# Side-chain substitutions in an antibody Fv directed at acylphosphatase

A surface that mixes charged and nonpolar side chains poses a chemical problem: a binder must cover the nonpolar groups while compensating any polar groups it removes from water. The site studied here, on an acylphosphatase from Bacillota, was such a surface, formed by strands and an adjacent helix. All structures and binding effects were computed, and none was measured experimentally.

Target sequence: MKTYKLLARGRVQGVGFRYTCTSLAKKVNVFGSVKNLANGDVEIILQGEGNNREEFITQIKNNQVNSAAQVESLEVIDTYDAQEMNDFQIRY

Starting Fv: VH: QVQLVQSGAELKKPGSSVKVSCKASGYTFTSSVMNWVKQAPGQGLEWIGRISPYNGNTHYNQDFKDKATLTVDKSTNTAYMELSSLRSEDTAVYYCAREGVLYLADWGQGTLVTVSS VL: DIQMTQSPSTLSASVGDRVTITCKASENIYNDLSWYQQKPGKAPKLLIYGASTLQTGVPSRFSGSGSGTDFTLTISSLQPDDFATYYCGQSYNLSTTFGQGTKVEVK

Co-folded model of the target and the binder:
């Protein structure tokens, strides 16, 4: 299944951003995971149909949940084939 | 501004190879996947493959996996495509294109490769 | 691979005409379809992504519609700057594929 690796940069750690991603993923029906990186960035693994992926990416990229987070960029850093996922989890 | 600047036109003999460059500026080079596209004279667009500058992962169109080799140099923000064993049907304009989210948003100006005896 | 079929291959039109170009995918690609414009000697230019979203700076006379397998690019009132070749492209799977192109030329 085509899988997107996204990199979120900005004020994205320590502000509930990973939990925001899990809630949004459930709402728009996408799957994957979210993980804090040591450099302060957040890695998102994303699978889903095009409409649902677009909605997830748009809301995250545009800070539409009015949270303490401030996403300055959200970029696709890789795409690859992976096993189909059926949930969206925080990874450590 | 995002810019992709490609190397100049090449005139090559059959059996030789060519390496086309695509120098990126105006964004973080490792934050976007780079694609390569062929357009033969008077023809449409044909996808060659893609490379992630972040980790070096490649994916090729099956028709090009024995023809093209994609690499990156992170120190110069440059993507490369090498074409081997050139034949007359390899005559084309070759584009690099940066993959935005869901689409190819930014394109290089194209590099004409002409293969003639 | 997902095959993209454009129709028509060539279209003759006059300034002011409504132009409709179709693109059909061989399997469901949801809304993972983009439209590109290319003029001779120039790189393709993104017009529409996500089937219907206009790229910044693209005139509002361009519109896209469709989902699943059937997609349409419409130019509501053709302008002199719009004589070009148009391509659809899918990004649903890793193997990006394009339609064969539609040349819009002066009648």
């Amino acid at each position: 299944m085509k899988t997107y690796k996204l990199l979120a940069r900005g004020r994205v750690q320590g502000v509930g951003f990973r939990y925001t991603c899990t809630s949004l993923a459930k709402k728009v029906n996408v799957f994957g995971s979210v993980k804090n990186l040591a450099n302060g960035d957040v890695e998102i693994i994303l699978q889903g149909e095009g409409n649902n992926r677009e909605e997830f990416i748009t809301q995250i990229k545009n800070n539409q949940v009015n949270s303490a987070a401030q996403v300055e960029s959200l970029e696709v850093i890789d795409t690859y084939d992976a096993q189909e996922m059926n949930d969206f989890q925080i990874r450590y | 501004q995002v810019q992709l600047v490609q190397s100049g036109a090449e005139l090559k003999k059959p059996g030789s190879s060519v390496k086309v460059s695509c120098k990126a500026s105006g964004y973080t080079f490792t934050s976007s996947v780079m694609n390569w596209v062929k357009q033969a004279p008077g023809q449409g667009l044909e996808w060659i493959g893609r490379i992630s500058p972040y980790n070096g992962n490649t994916h090729y169109n099956q028709d090009f996996k024995d023809k093209a080799t994609l690499t990156v140099d992170k120190s110069t923000n440059t993507a490369y495509m090498e074409l081997s064993s050139l034949r007359s049907e390899d005559t084309a304009v070759y584009y690099c294109a940066r993959e935005g989210v869901l689409y190819l948003a930014d394109w290089g100006q194209g590099t004409l490769v002409t293969v003639s005896s | 691979d997902i095959q993209m079929t454009q129709s028509p291959s060539t279209l003759s039109a006059s300034v002011g005409d409504r132009v409709t170009i179709t693109c059909k995918a061989s399997e469901n690609i949801y809304n993972d379809l983009s439209w590109y414009q290319q003029k001779p000697g120039k790189a393709p230019k993104l017009l529409i992504y996500g089937a219907s979203t206009l790229q910044t700076g693209v005139p509002s006379r361009f519109s896209g519609s469709g989902s699943g397998t059937d997609f349409t690019l419409t130019i509501s009132s053709l302008q002199p700057d719009d004589f070009a070749t148009y391509y659809c492209g899918q990004s649903y799977n890793l193997s990006t594929t394009f339609g064969q192109g539609t040349k819009v030329e002066v009648k």

Numbering is sequential along each chain and follows no antibody scheme. Binder residues are marked heavy or light, and all others belong to the target. Each round mutated the best design so far, called the reference.

## 1. Heavy Thr30 and Ser31

Tryptophan was introduced in place of heavy Thr30, which grazed Ile77, and valine in place of heavy Ser31, which lay against Glu75. This sequence was predicted to bind about as tightly as the starting design, which remained the reference. The tryptophan reached Leu7 and the valine still met Glu75, so extra nonpolar surface in CDR-H1 apparently brought no net benefit.

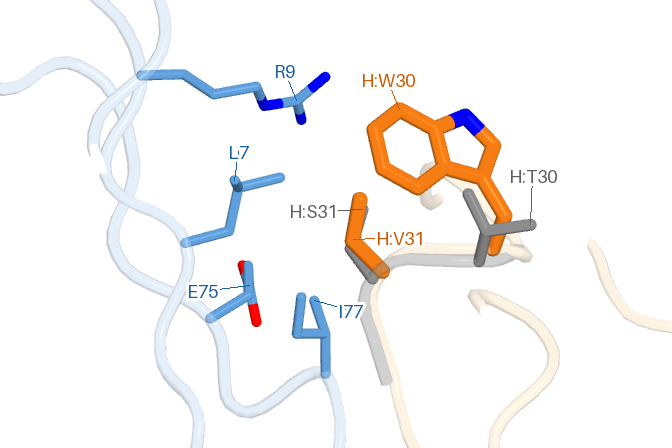
Tryptophan and valine in place of heavy Thr30 and Ser31 near Leu7 and Glu75, with old side chains gray, new ones orange and target residues blue. Here and below, any dashes link polar atoms that lie close in one sampled model; the text counts only contacts that most of the models share.

## 2. Heavy Asn55 and Asn57, light Asn31

Leucine was put in place of heavy Asn55, and phenylalanine in place of both heavy Asn57 and light Asn31. The heavy asparagines had hydrogen-bonded to Asp78, and the light one to Asn51. Computed binding came out far weaker than for the reference. No reliable pose emerged, plausibly because these nonpolar side chains could not replace the amides' hydrogen bonds.

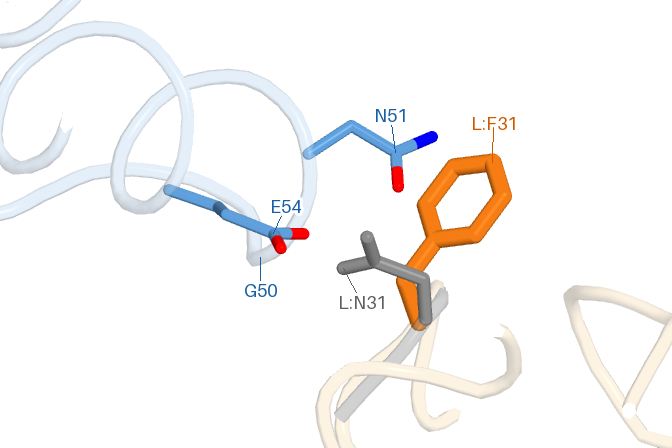
Phenylalanine in place of light Asn31, overlaid on the reference pose near Asn51 and Glu54.

## 3. Heavy Val101

This variant had isoleucine in place of heavy Val101, a CDR-H3 residue resting on Ile57. It was the stronger predicted binder and became the reference. Isoleucine kept Ile57 and also reached Val76, suggesting that its extra carbon filled nonpolar space between helix and strand.

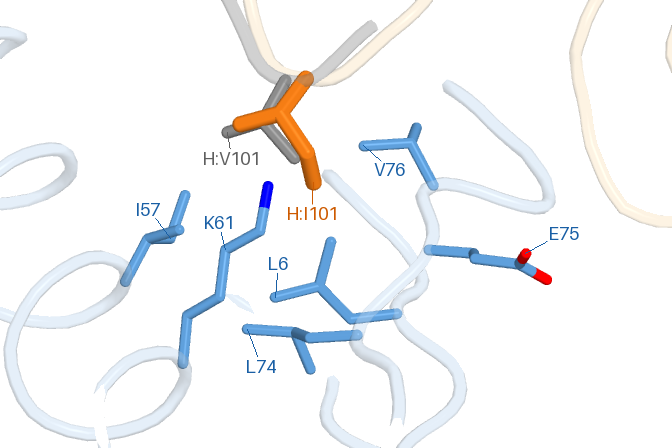
Isoleucine in place of heavy Val101 near Ile57, Leu74 and Val76.

## 4. Heavy Asn55 and Leu102, light Tyr30

The mutations were arginine in place of heavy Asn55, glutamine in place of heavy Leu102 and threonine in place of light Tyr30. The old residues contacted Asp78, Glu54 and Glu49, respectively. The modelled binder engaged the target far less tightly than the reference did. In a shifted pose, arginine found no lasting partner, glutamine only brushed Glu54, and threonine met Glu49 without tyrosine's hydrogen bond. The lost bonds to Asp78 and Glu49 probably contributed.

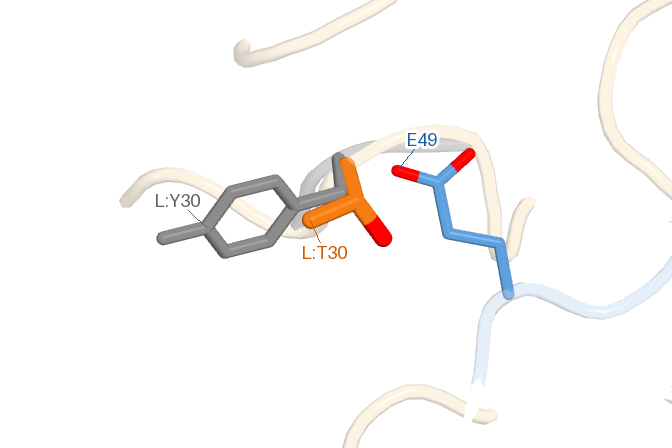
Threonine in place of light Tyr30 near Glu49, with the old binder overlaid on the new pose.

## 5. Light Leu94

Threonine was tested in place of light Leu94, which sat in CDR-L3 against Lys2, Thr79, Tyr80 and Asp81. The mutation was predicted to disfavor complex formation. Threonine gained a hydrogen bond to Asp81 but lost Thr79, and the new bond, formed in competition with water, probably did not repay the lost packing.

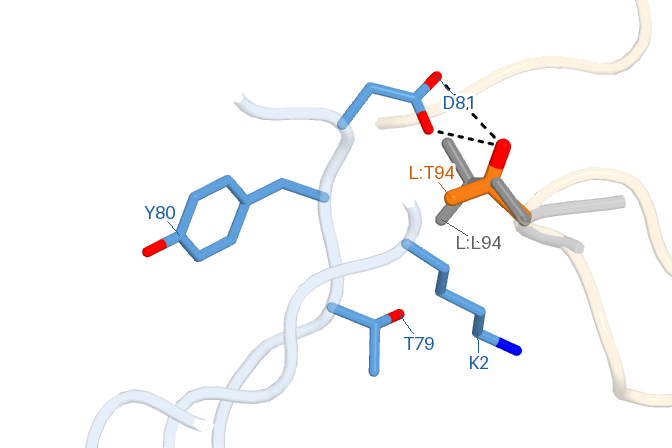
Threonine in place of light Leu94 among Lys2, Thr79, Tyr80 and Asp81.

## 6. Heavy Ile101 and Leu102

Valine returned in place of heavy Ile101, which touched Ile57 and Val76, with phenylalanine in place of heavy Leu102, which touched Glu54. Judged against the reference, the variant's predicted hold was looser. The ring spread across Tyr4, Arg53, Glu54 and Ile57, but this apparently did not offset valine's loss of Val76.

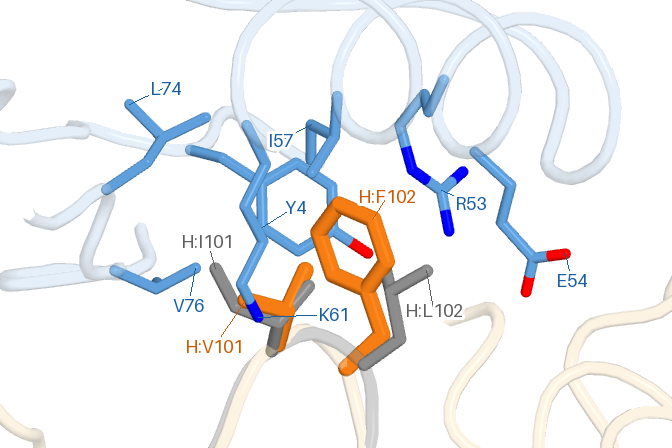
Valine and phenylalanine in place of heavy Ile101 and Leu102 near Tyr4, Ile57 and Val76.

## 7. Heavy Val33 and Asn57

Tyrosine was put in place of heavy Val33, which lay against Asp78, and glycine in place of heavy Asn57, which hydrogen-bonded to it. The sequence was predicted to bind far more loosely. Its pose was uncertain, but the ring may have crowded Asp78 while glycine deprived that carboxylate of a donor.

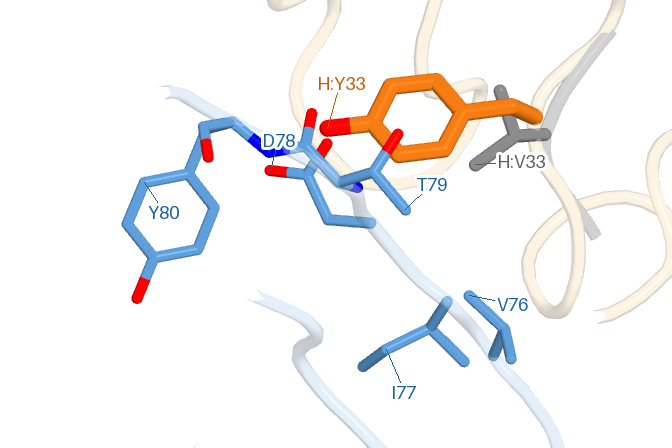
Tyrosine in place of heavy Val33, overlaid on the reference pose near Ile77, Asp78 and Thr79.

## 8. Light Asp32 and Gly50

This round had tyrosine in place of light Asp32, the salt-bridge partner of Arg53, and asparagine in place of light Gly50, which skimmed Glu54. Computed binding came out far weaker than for the reference. The complex could not be placed reliably, perhaps because the mutations added bulk beside the helix and left no charge pair there.

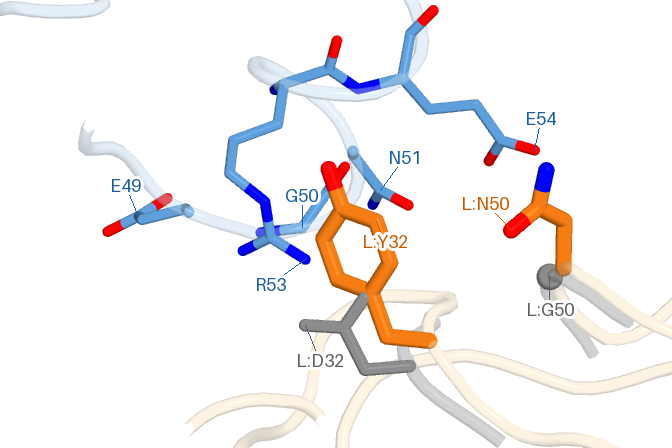
Tyrosine and asparagine in place of light Asp32 and Gly50, overlaid on the reference pose near Arg53 and Glu54.

## 9. Heavy Asn55 and Ile101, light Asn31

The variant carried histidine in place of heavy Asn55, glutamine in place of heavy Ile101 and alanine in place of light Asn31. The first had bonded to Asp78, the second had covered Ile57 and Val76, and the third had bonded to Asn51 and Glu54. It was by far the weaker predicted binder. Histidine bonded to Lys5 instead of Asp78, while glutamine only grazed Lys61 and alanine Asn51. The lost packing and hydrogen bonds likely outweighed the contacts gained.

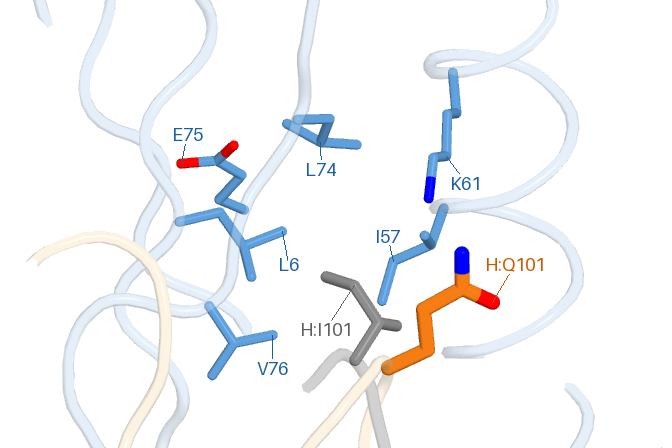
Glutamine in place of heavy Ile101 near Ile57, Lys61 and Val76.

## 10. Heavy His59, light Ser91 and Leu94

Arginine went in place of heavy His59, which rested on Tyr80, and tyrosine in place of light Ser91, whose backbone bonded to Lys2. Glutamine in place of light Leu94 altered the residue covering Lys2 and Thr79 through Asp81. This binder was expected to engage the target far less tightly than the reference. No dependable structure resulted, although a polar replacement for the leucine may again have been costly.

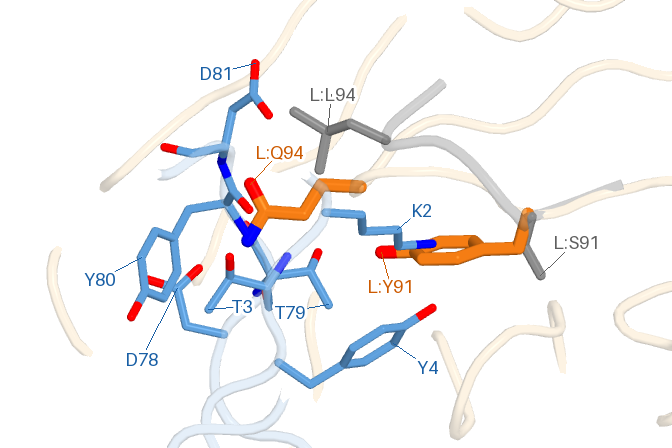
Tyrosine and glutamine in place of light Ser91 and Leu94, overlaid on the reference pose near Lys2 and Tyr80.

## 11. Heavy Gly100, light Ser91

Alanine was put in place of heavy Gly100, which scarcely reached Val76, and threonine in place of light Ser91, a backbone partner of Lys2. The pair was predicted to disfavor complex formation. Alanine made no persistent contact and threonine kept the backbone bond, so the contacts did not explain the decline.

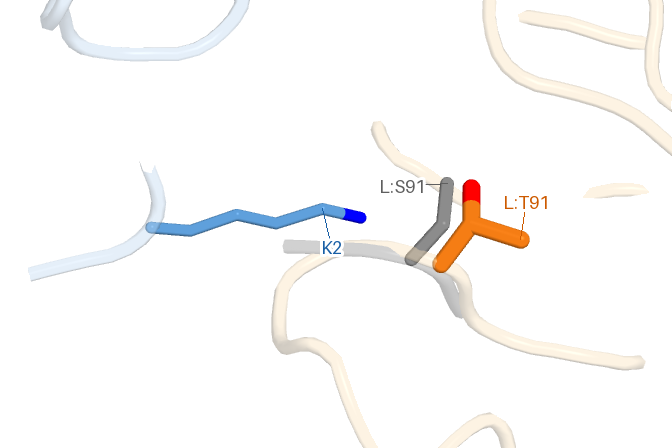
Threonine in place of light Ser91 beside Lys2.

## 12. Heavy Val33, light Tyr30 and Gly50

Histidine was introduced in place of both heavy Val33, which lay on Asp78, and light Gly50, which brushed Glu54. Arginine went in place of light Tyr30, a hydrogen-bond partner of Glu49. Against the reference, the computed hold was far looser. The pose was unresolved, but as in rounds 7 and 8, larger residues at small positions may have caused crowding.

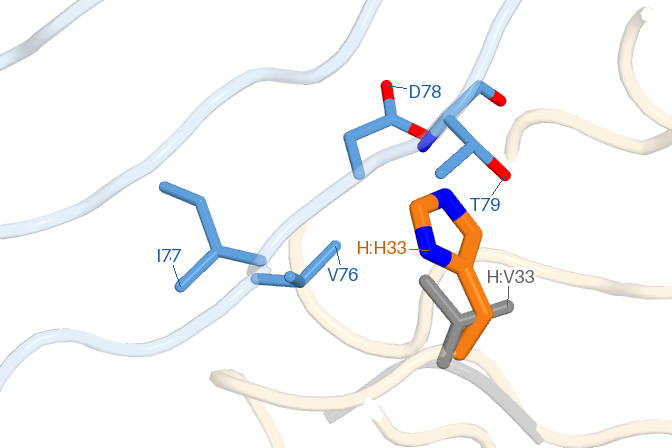
Histidine in place of heavy Val33, overlaid on the reference pose near Ile77 and Asp78.

## 13. Heavy Asn57 and His59, light Asn93

The mutations were isoleucine in place of heavy Asn57, tyrosine in place of heavy His59 and tryptophan in place of light Asn93. These residues had respectively bonded to Asp78, rested on Tyr80 and grazed Lys2. The sequence was predicted to bind far more loosely and gave no trustworthy pose. Loss of a donor to Asp78 was again a possible cause, though not isolated.

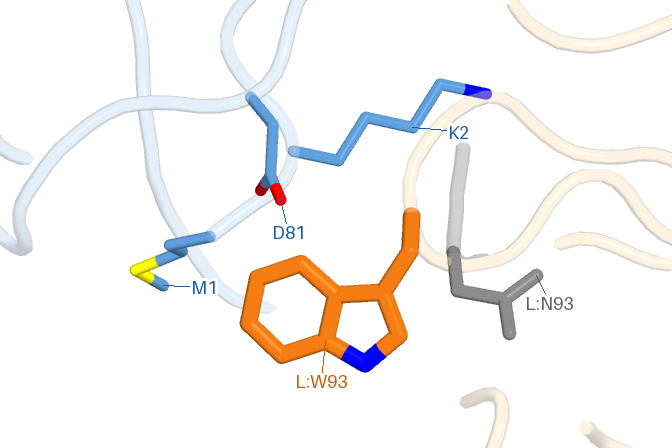
Tryptophan in place of light Asn93, overlaid on the reference pose near Met1, Lys2 and Asp81.

## 14. Heavy Leu102

Phenylalanine in place of heavy Leu102, which leaned on Glu54, was tested alone. Predicted binding came out about equal to that of the reference, which was retained. The ring added Arg53 and Ile57 contacts to no evident benefit. This neutrality pointed to the valine as the liability in round 6.

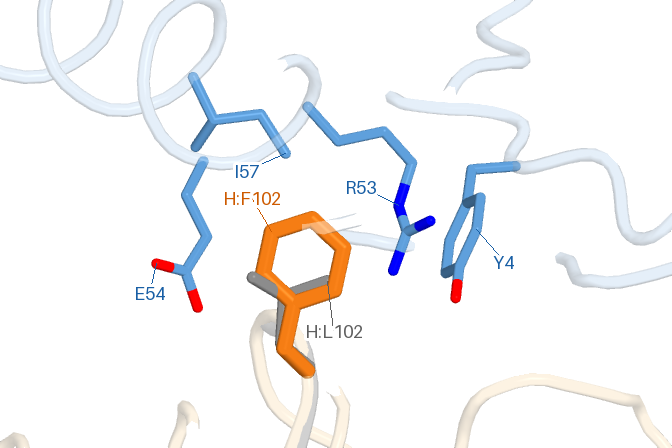
Phenylalanine in place of heavy Leu102 near Arg53, Glu54 and Ile57.

## 15. Heavy Asn55, light Asp32 and Thr53

The variant had serine in place of heavy Asn55, arginine in place of light Asp32 and asparagine in place of light Thr53. The old residues had respectively bonded to Asp78, paired with Arg53 and skimmed Glu54. It was the stronger predicted binder and became the reference.

Serine preserved the Asp78 bond, arginine formed a salt bridge with Glu54 despite lying near Arg53, and asparagine had no stable contact. The pose shifted, bringing heavy Tyr54 onto Lys5 and heavy His59 onto Thr79, while heavy Val33 lost its packing on Asp78 and light Tyr30 its packing on Glu49. The exchange of charge partners may have favored this arrangement, but no mutation could be credited alone.

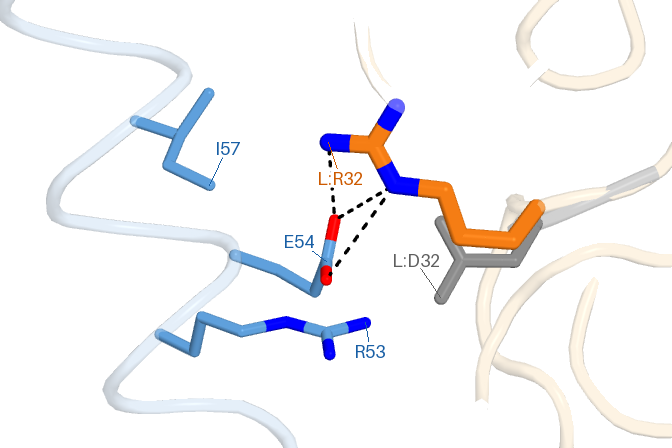
Arginine in place of light Asp32 near Arg53 and Glu54, with the old binder overlaid on the new pose.

## 16. Heavy Arg50, Ser52 and Arg98

Lysine went in place of heavy Arg50, which bonded to Thr79, and tyrosine in place of heavy Ser52, which bonded to Asp78 and the Ile77 backbone. Glutamine went in place of heavy Arg98, which brushed Glu75. The modelled binder engaged the target far less tightly than the reference did. Its placement was uncertain, possibly because tyrosine could not fit where serine had closely approached the strand.

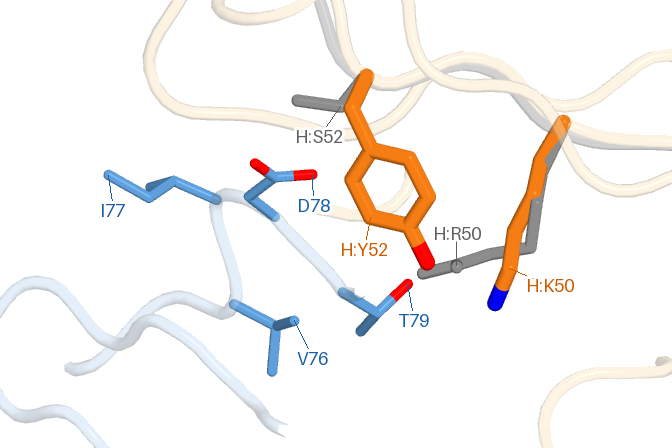
Lysine and tyrosine in place of heavy Arg50 and Ser52, overlaid on the reference pose near Ile77, Asp78 and Thr79.

## 17. Heavy Gly100 and Leu102

Asparagine was put in place of heavy Gly100 and phenylalanine in place of heavy Leu102, residues that now only grazed Glu75 and Arg53, respectively. The pair was predicted to favor complex formation and was carried forward.

The ring settled against Tyr4, Arg53, Ile57 and Val76, and heavy Ile101 regained Val76, while asparagine lightly touched Leu74 and Glu75. Fuller nonpolar burial was a plausible reason. Because phenylalanine had been neutral in round 14, any benefit from it probably depended on the shifted pose or the neighboring asparagine.

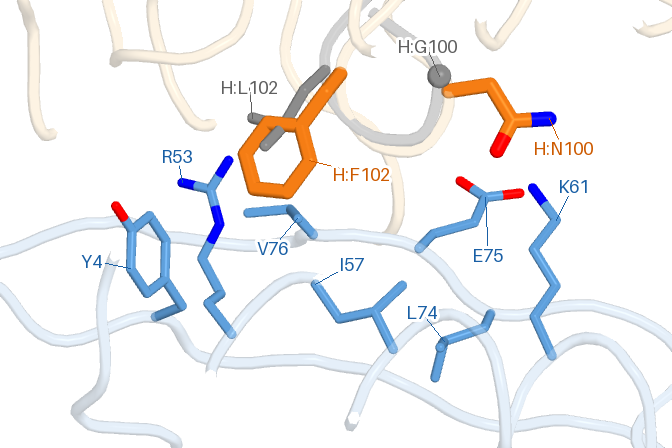
Asparagine and phenylalanine in place of heavy Gly100 and Leu102 near Tyr4, Ile57, Glu75 and Val76.

## 18. Light Arg32, Ser91 and Thr96

Aspartate was introduced in place of light Arg32, the partner of Glu54, and of light Ser91 and light Thr96, which lacked consistent contacts. Judged against the reference, the predicted hold was far looser. Salt bridges formed from light Asp32 to Arg53 and from light Asp96 to Lys2, which also bonded to the light Asp91 backbone. However, the pose moved, separating heavy Tyr54 from Lys5 and bringing heavy Arg50 near the like-charged Lys2. These changes and the cost of desolvating carboxylates may have outweighed the new pairs.

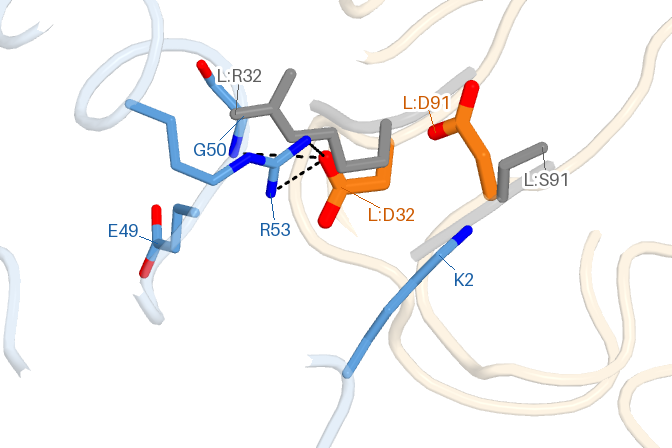
Aspartates in place of light Arg32 and Ser91 near Lys2 and Arg53, with the old binder overlaid on the new pose.

## The resulting design and the site's preferences

The best design came from round 17 and was predicted to bind far more strongly than the start. It had acquired heavy Ser55, Asn100, Ile101 and Phe102, and light Arg32 and Asn53.

Final Fv: VH: QVQLVQSGAELKKPGSSVKVSCKASGYTFTSSVMNWVKQAPGQGLEWIGRISPYSGNTHYNQDFKDKATLTVDKSTNTAYMELSSLRSEDTAVYYCARENIFYLADWGQGTLVTVSS VL: DIQMTQSPSTLSASVGDRVTITCKASENIYNRLSWYQQKPGKAPKLLIYGASNLQTGVPSRFSGSGSGTDFTLTISSLQPDDFATYYCGQSYNLSTTFGQGTKVEVK

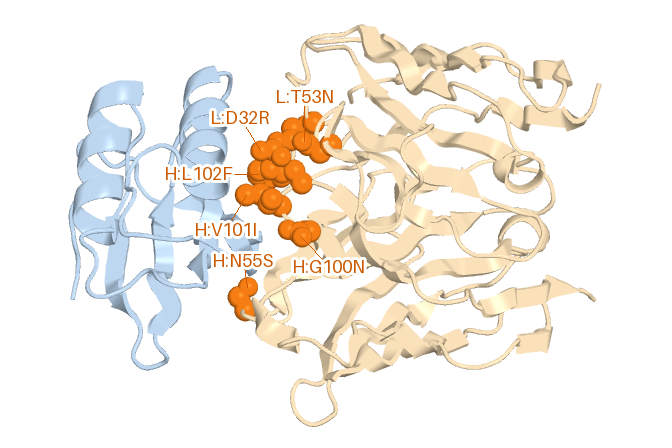
The final complex, with the target pale blue, the binder pale orange and side chains differing from the start as orange spheres.

The predictions favored nonpolar CDR-H3 side chains between helix and strand, with heavy Ile101 and Phe102 covering Ile57 and Val76. Only the isoleucine's benefit was shown in isolation. Around Asp78 and the Ile77 backbone, they favored compact hydrogen-bond donors at heavy positions 52, 55 and 57, beside heavy Tyr54 on Lys5. In the light chain, they favored leucine at position 94 against Lys2 and Thr79 and, in the final pose, arginine at position 32 paired with Glu54, while light Tyr30 and Tyr92 covered the start of the helix.

The predictions disfavored shortening heavy Ile101, making it or light Leu94 polar, and removing donors to Asp78. They also disfavored variants with bulky residues at heavy positions 33 and 52 or light position 50, and one with several added light-chain carboxylates. Most of these cautions rested on combined mutations. Overall, an added hydrogen bond or salt bridge was not enough to improve predicted binding, and its value appeared to depend on the packing around it.